# Fitting a nanobody to an acidic and aromatic surface

The site on this DNA-packaging protein from Bacillota posed a mixed chemical problem. Its helices and loops placed carboxylates beside aromatic and aliphatic side chains, so a binder had to cover nonpolar surface without leaving buried charges unpaired. Every structure and outcome here was computed, and none rests on a binding measurement.

Target sequence: MPILDDIKIALRISNTAFDTEINDLIAAARADLKLSGILESKVNDDTDPLIKRAITVYVKAHFGWNNPDSEKLQQSYEMLKRHLALSQEYTKAVE

Starting nanobody (VHH): QVQLVETGGGLVQPGGSLRLSCTASGFTFDFGKMNWVRQAPGKGLEWLSGIYWHLGLTYYADSVKGRFTISRDNAKNTLYLQMNSLQPDDTAVYFCARGFATPYTIRADYWGQGTQVTVSS

Predicted structure:
Amino acid sequence: MPILDDIKIALRISNTAFDTEINDLIAAARADLKLSGILESKVNDDTDPLIKRAITVYVKAHFGWNNPDSEKLQQSYEMLKRHLALSQEYTKAVE
Amino acid sequence: QVQLVETGGGLVQPGGSLRLSCTASGFTFDFGKMNWVRQAPGKGLEWLSGIYWHLGLTYYADSVKGRFTISRDNAKNTLYLQMNSLQPDDTAVYFCARGFATPYTIRADYWGQGTQVTVSS
């Protein structure tokens, strides 16, 4: 299942009206992960459950309106990002 | 007690400029999307522009691209709409709104009372 569709399920969105904006938020998440030192091949691997979770949490934190859960979601994203950035699996190229 | 208050409307000549402001109380803008929407006399709602507050990503309806600029000031908890090259068909009540909005869907949970913009010779 494409990550866009998974994220739309998590947002409870069933139409295509927001696809452009959701894809922009997905791209912002991948860029932020990459800036933290995570390999480009990993940030684009939608089959990796930790990468998918990080992107999903990032998009949920930013999409829609401001609410108390957005701050908790951003904190969860930052914790996941920090964990991934300290892992050799996500930051070191395979020889 | 979430409130949105629009200011800055008024009468302006064609080709003129106007800057609208929207100030929030009862919450702080931080995450999510804020929008400008208008309603011309006898017409439905028209989404104009939106901004993802934290990220600064902006979106515009085709009808206002190049003429209107959305922005925000975190320190003042204020959303802005700079409107240039105004024409008579821009005459409407302008609302700021918190929520999901695009040209195809407006699902906002908080709205301001609106500010009237009239473009006339």
């Amino acid at each position: 299942m494409p990550i866009l569709d998974d994220i739309k399920i998590a947002l409870r969105i069933s139409n295509t009206a927001f696809d452009t904006e959701i894809n922009d938020l997905i791209a912002a998440a991948r860029a932020d992960l990459k800036l933290s030192g995570i390999l480009e091949s990993k940030v684009n691997d939608d089959t990796d459950p930790l990468i998918k979770r990080a992107i999903t949490v990032y998009v949920k934190a930013h999409f829609g309106w401001n609410n108390p859960d957005s701050e908790k979601l951003q904190q969860s994203y930052e914790m996941l990002k920090r964990h991934l950035a300290l892992s050799q699996e996500y930051t070191k190229a395979v020889e | 007690q979430v409130q949105l208050v629009e200011t800055g409307g008024g009468l302006v000549q064609p080709g003129g400029s106007l800057r609208l402001s929207c100030t929030a109380s009862g919450f702080t803008f931080d995450f999510g999307k804020m929008n400008w929407v208008r309603q011309a006399p006898g017409k439905g709602l028209e989404w104009l522009s939106g901004i993802y507050w934290h990220l600064g990503l902006t979106y515009y309806a085709d009808s206002v691209k190049g003429r209107f600029t959305i922005s925000r000031d975190n320190a003042k908890n204020t959303l802005y709409l700079q409107m240039n090259s105004l024409q008579p068909d821009d005459t409407a009540v302008y609302f700021c709104a918190r929520g999901f909005a695009t040209p195809y869907t407006i699902r906002a949970d908080y709205w301001g009372q609106g500010t009237q913009v009239t473009v006339s010779s």

Residues are numbered sequentially along each chain, without an antibody numbering scheme. Each candidate edited the working design, the best nanobody up to that point.

## 1. Y52D + R107T

In CDR2, Y52 hydrogen-bonded to target E21 and lay against L25, H62 and F63, while R107 in CDR3 had no stable partner. The candidate gave a large predicted loss and could not be placed reliably. Aspartate probably removed aromatic packing while bringing negative charge toward E21.

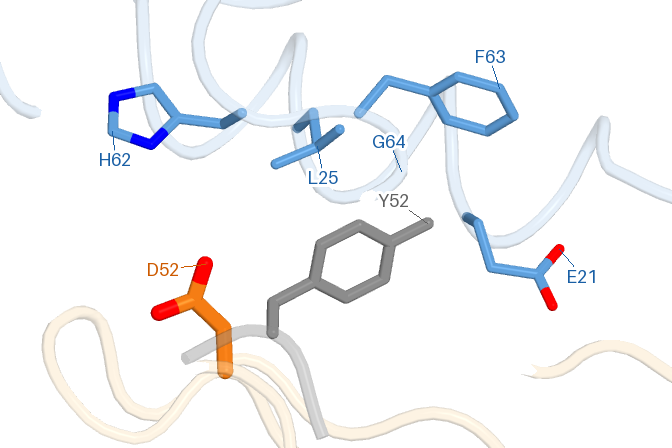
Y52D with target E21, L25, H62 and F63, showing the old side chain in gray, the new in orange and target residues in blue. Only one of the repeated predictions is pictured each time, with dashes for its possible hydrogen bonds; the description keeps to bonds found in a majority of the models.

## 2. K33N + Y59H

K33 in CDR1 formed a salt bridge with target E21, and Y59 in CDR2 touched E21 and hydrogen-bonded to D24. A large predicted loss followed, with no dependable binding geometry. Both target carboxylates may have lost well-placed partners.

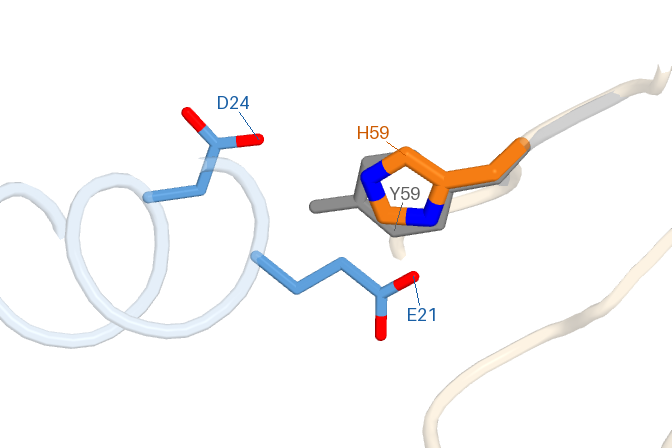
Y59H overlaid on the earlier complex, beside target E21 and D24.

## 3. Y52F + A101V

These edits removed the Y52 hydroxyl that bonded to target E21 and enlarged A101, a CDR3 residue without lasting contacts. The predicted loss was large, and the placement uncertain. Since phenylalanine kept the ring, the hydroxyl plausibly mattered, although valine could also have disturbed CDR3.

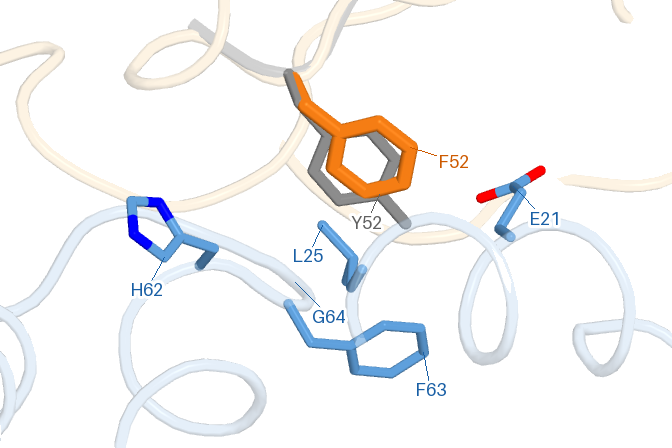
Y52F overlaid on the earlier complex, among target E21, L25, H62 and F63.

## 4. D30N + A101N

Neither D30 in CDR1 nor A101 consistently touched the target. The prediction was essentially unchanged, and the edits were dropped. N30 grazed target W65, N101 found no partner, and binder F100 lost contact with target F18 and W65. The contacts did not explain why this cost so little.

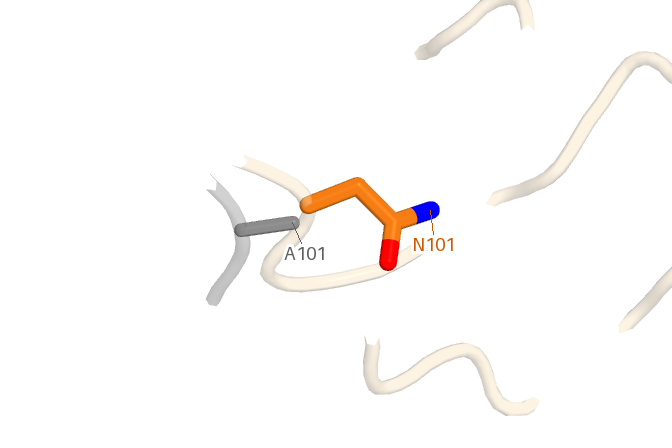
A101N, with no target residue near enough to draw.

## 5. R98Q

R98, at the base of CDR3, only brushed target N66. Glutamine brought a predicted loss and left the complex poorly defined. So faint a contact hardly explained this, and arginine may instead have supported the loop's shape.

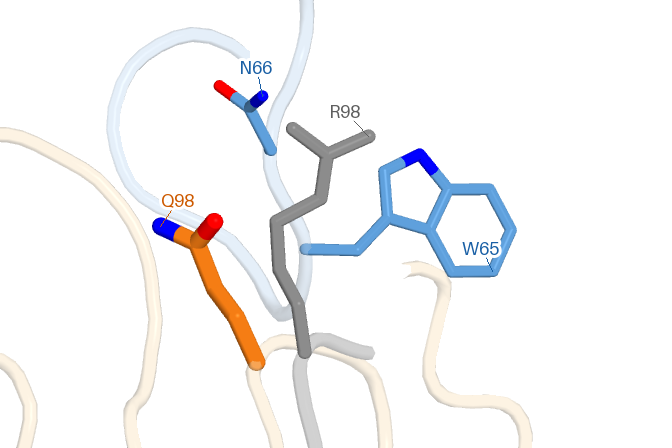
R98Q near target W65 and N66.

## 6. F31A + T105Y

F31 in CDR1 rested against target H62, S70 and Q74, while T105 in CDR3 skimmed F18. The pair produced a predicted loss, with no trustworthy placement. Removing the F31 ring was the likelier cause, since alanine could cover little of that surface.

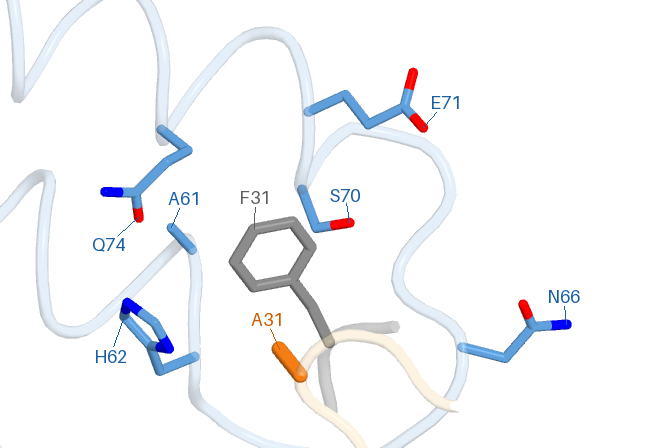
F31A with target H62, S70, Q74 and their neighbours.

## 7. F100L

F100 in CDR3 sat among the target aromatics F18, F63 and W65. Leucine gave a predicted gain and entered the working design. It kept the same partners, suggesting that a smaller, more flexible hydrophobic side chain fitted between these rings more comfortably.

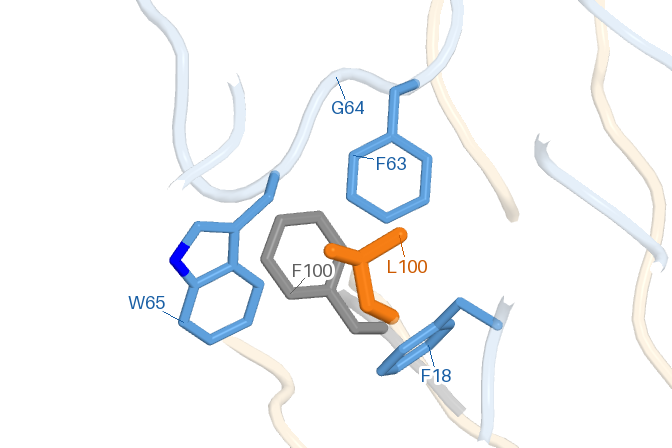
F100L among target F18, F63, G64 and W65.

## 8. P103R + T105I

In CDR3, P103 had no regular partner, and T105 now leaned on target F18. The result was a predicted gain, and both edits were carried forward. I105 covered target A17 and F18, while R103 stayed free. Elsewhere, binder Y104 met target A17, binder D30 approached the like-charged target E71, and binder Y52 left target H62. Added nonpolar contact may have helped, as might replacing a rigid proline.

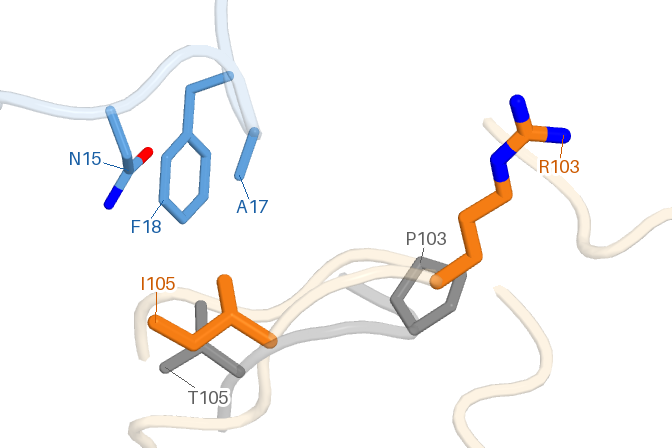
P103R + T105I with target N15, A17 and F18.

## 9. L100F + D109Y

L100 contacted target F18, F63 and W65, and D109, late in CDR3, lightly touched W65. This candidate showed a predicted loss. F100 kept leucine's partners and Y109 reached target N67, but the backbone hydrogen bond from binder G32 to target H62 disappeared. Binder F31 also lost target S70, and Y52 traded target F63 for H62. The restored ring probably shifted the fit, in keeping with candidate 7.

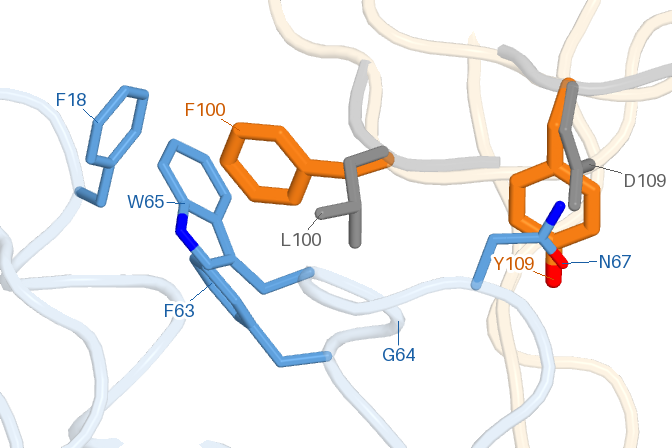
L100F + D109Y near target F18, F63, W65 and N67, with the old binder overlaid on the new complex.

## 10. G32Y + L100R

G32 in CDR1 shared a backbone hydrogen bond with target H62, and L100 occupied the aromatic cluster. Together the edits caused a large predicted loss, and no reliable complex emerged. Tyrosine may have crowded the close backbone approach, while arginine would have brought charge into nonpolar surroundings.

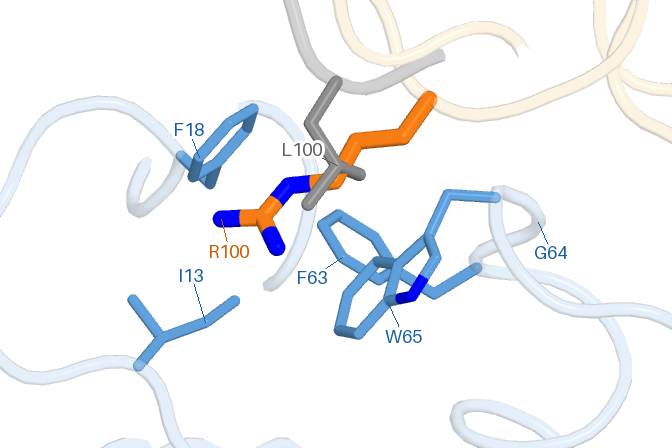
L100R with target I13, F18, F63 and W65.

## 11. D30G + Y104G

D30 lay near the negative charge of target E71, and Y104 in CDR3 touched target A17. The glycines yielded a predicted gain and joined the working design. Neither made stable contacts, but binder F31 added target A61 and E71, and binder T102 added target A17, while binder H54 left target H62. Relief of repulsion and greater loop freedom were both plausible reasons.

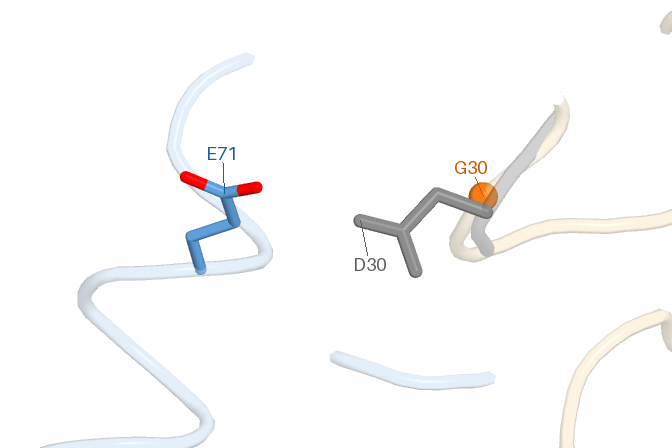
D30G beside target E71.

## 12. L55Y + L57F

In CDR2, L55 lay against target Y58 and H62, and L57 against target D24. A large predicted loss resulted. Y55 touched target A28 and Y58, and F57 spread over D24, L25 and A28. Binder H54 regained target H62, while F31 lost target A61. The contacts offered no clear explanation, though bulkier rings may have strained the fit.

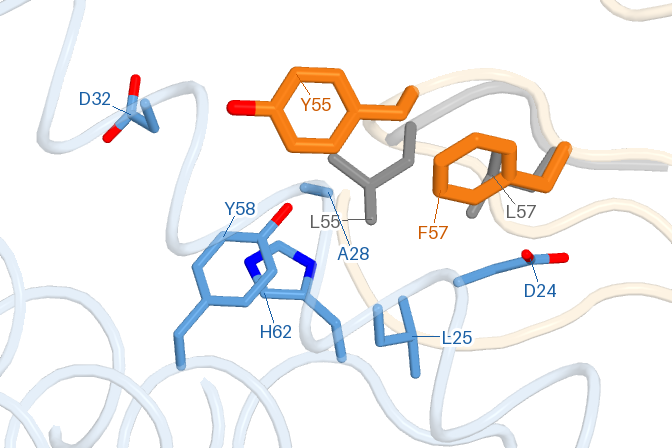
L55Y + L57F with target D24, L25, A28, Y58 and H62.

## 13. A101P + R107S

A101 and R107 made only glancing contact, with target F18 and W65 respectively. Replacing them led to a large predicted loss. P101 settled against F18 and S107 had no partner. Binder L100, L55 and F31 lost target F18, Y58 and A61 respectively. Proline may have reshaped CDR3, although R107 was also removed in candidate 1 and could have had a structural role.

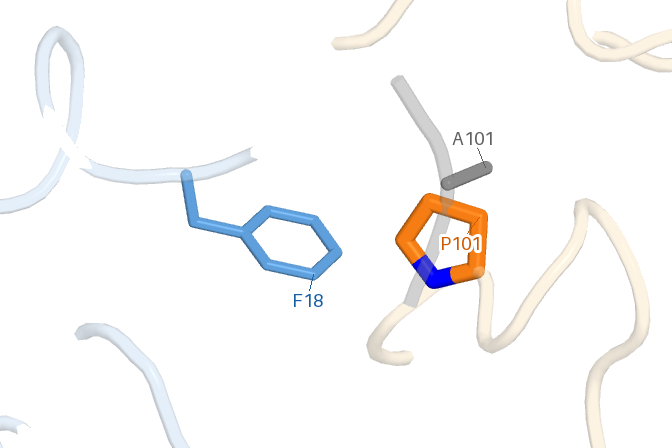
A101P beside target F18.

## 14. L100Y

L100 was by now surrounded by target I13, F18, F63 and W65. Tyrosine alone was enough for a large predicted loss. It lay elsewhere, touching target T20 and E21 and hydrogen-bonding to D24, while binder L57 lost D24 and F31 lost target E71. The cluster apparently could not accommodate a longer ring system with a polar tip.

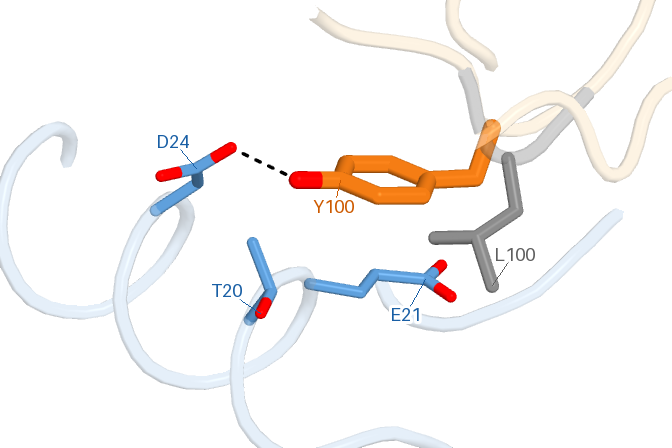
L100Y near target T20, E21 and D24, with the old binder overlaid on the new complex.

## 15. I105Y

I105 covered target A17 and F18. Tyrosine left the prediction about level, so isoleucine stayed. Y105 kept F18 and exchanged A17 for target N15, suggesting room for different large side chains. That tolerance also pointed toward F31A as the problem in candidate 6.

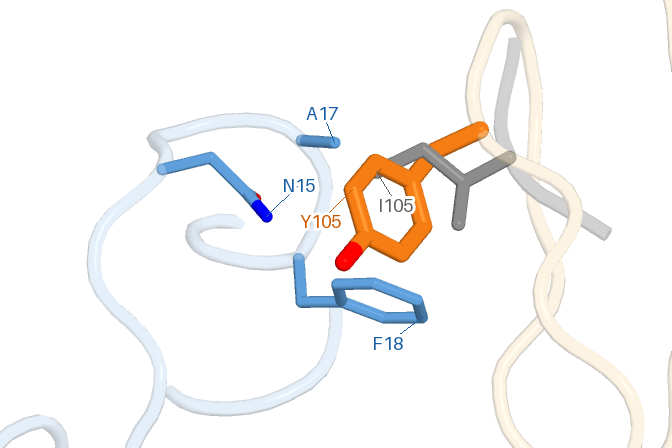
I105Y with target N15, A17 and F18.

## 16. K33R + L57I

K33 paired with target E21, and L57 rested on target D24. The outcome was a large predicted loss. R33 retained the salt bridge, whereas I57 merely grazed target L25. Preserving charge and hydrophobicity was insufficient, perhaps because arginine's broad tip or isoleucine's earlier branch fitted poorly.

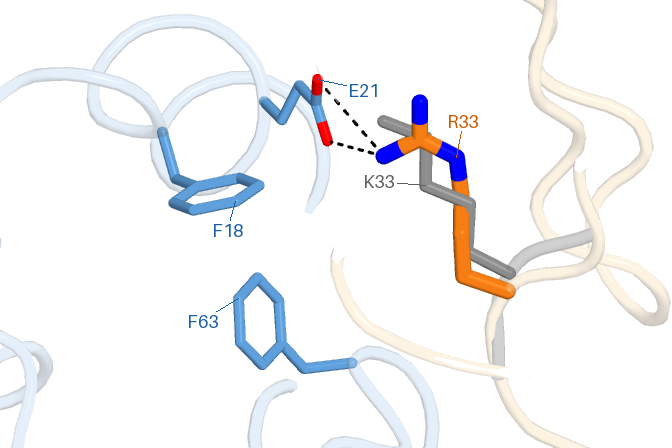
K33R with target F18, E21 and F63.

## 17. F31G + Y59K

F31 spanned target A61, H62, S70, E71 and Q74, while Y59 touched target E21 and bonded to D24. The candidate suffered a large predicted loss and had no settled orientation. Glycine removed a broad packing surface, and lysine's charge may have been a poor substitute for a rigidly held hydroxyl.

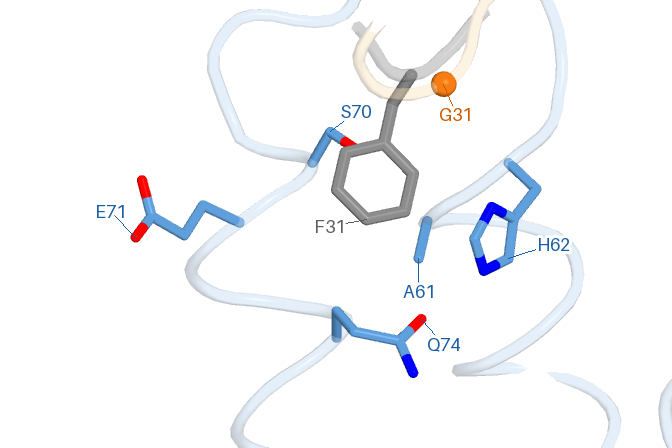
F31G with target A61, H62, S70, E71 and Q74.

## 18. L55W + L100V

L55 contacted target Y58 and H62, and L100 reached target I13 beside the aromatic cluster. The predicted loss was large. W55 touched target A28 and hydrogen-bonded to Y58, while V100 kept the aromatics but exchanged I13 for target G64. As in candidate 12, binder H54 gained target H62 and F31 lost target A61, hinting that bulk at position 55 shifted the binder. Valine may also have been too short.

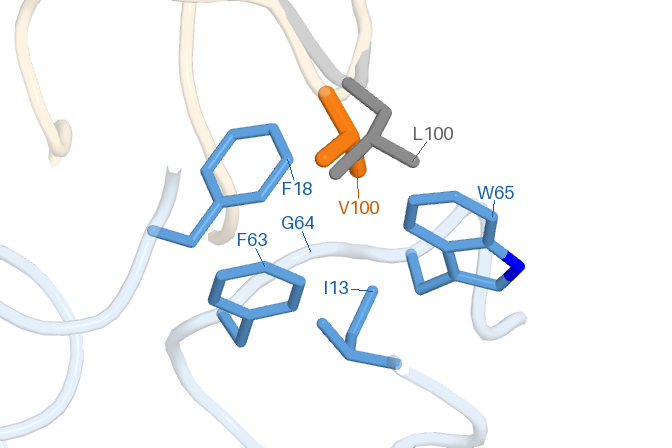
L100V among target I13, F18, F63, G64 and W65.

## 19. L57N + Y59K

L57 and Y59 both met target D24, the tyrosine through a hydrogen bond while also touching E21. These edits gave a large predicted loss, with no dependable placement. Polar and positive groups apparently could not replace the original packing, even beside carboxylates.

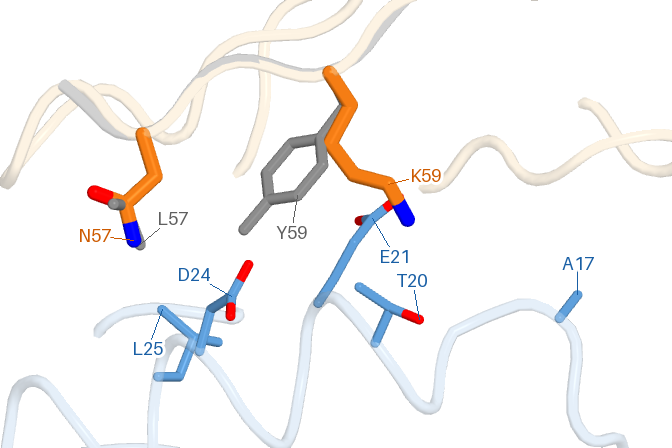
L57N + Y59K overlaid on the earlier complex, near target E21, D24 and L25.

## What the predictions favored

The best design was candidate 11, carrying D30G + F100L + P103R + Y104G + T105I. It showed a large predicted gain over the start and a confidently modelled interface.

Final sequence: QVQLVETGGGLVQPGGSLRLSCTASGFTFGFGKMNWVRQAPGKGLEWLSGIYWHLGLTYYADSVKGRFTISRDNAKNTLYLQMNSLQPDDTAVYFCARGLATRGIIRADYWGQGTQVTVSS

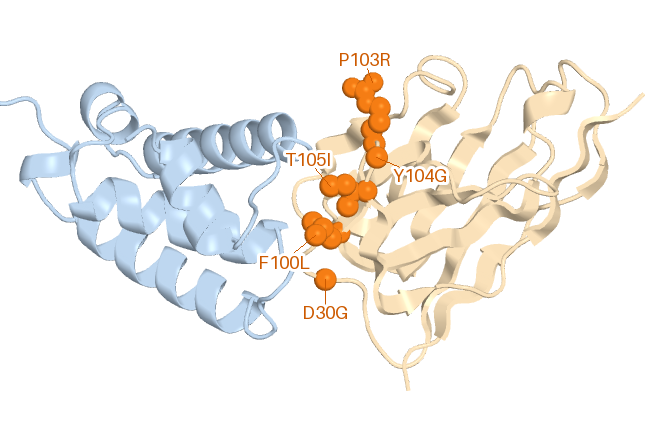
The final complex, with the target pale blue, the binder pale orange and side chains differing from the start as orange spheres.

At the target's acidic patch, the predictions favored precisely placed partners: binder K33, Y52 and T102 for E21, and binder Y59 for D24. Near target H62, they favored an aromatic F31, a glycine at 32 with its backbone hydrogen bond, and compact leucines at binder positions 55 and 57 extending toward D24. Most of this evidence came from paired edits, leaving individual contributions uncertain.

The clearest preference was for leucine at binder position 100, against target I13, F18, F63 and W65. Position 105 accepted isoleucine or tyrosine, and glycines at 30 and 104 were favored together. The predictions argued against aromatic or charged residues at 100, larger rings at 55 and 57, stripping away the side chain of F31, and assuming that a lightly contacting residue such as binder R98 was free to change.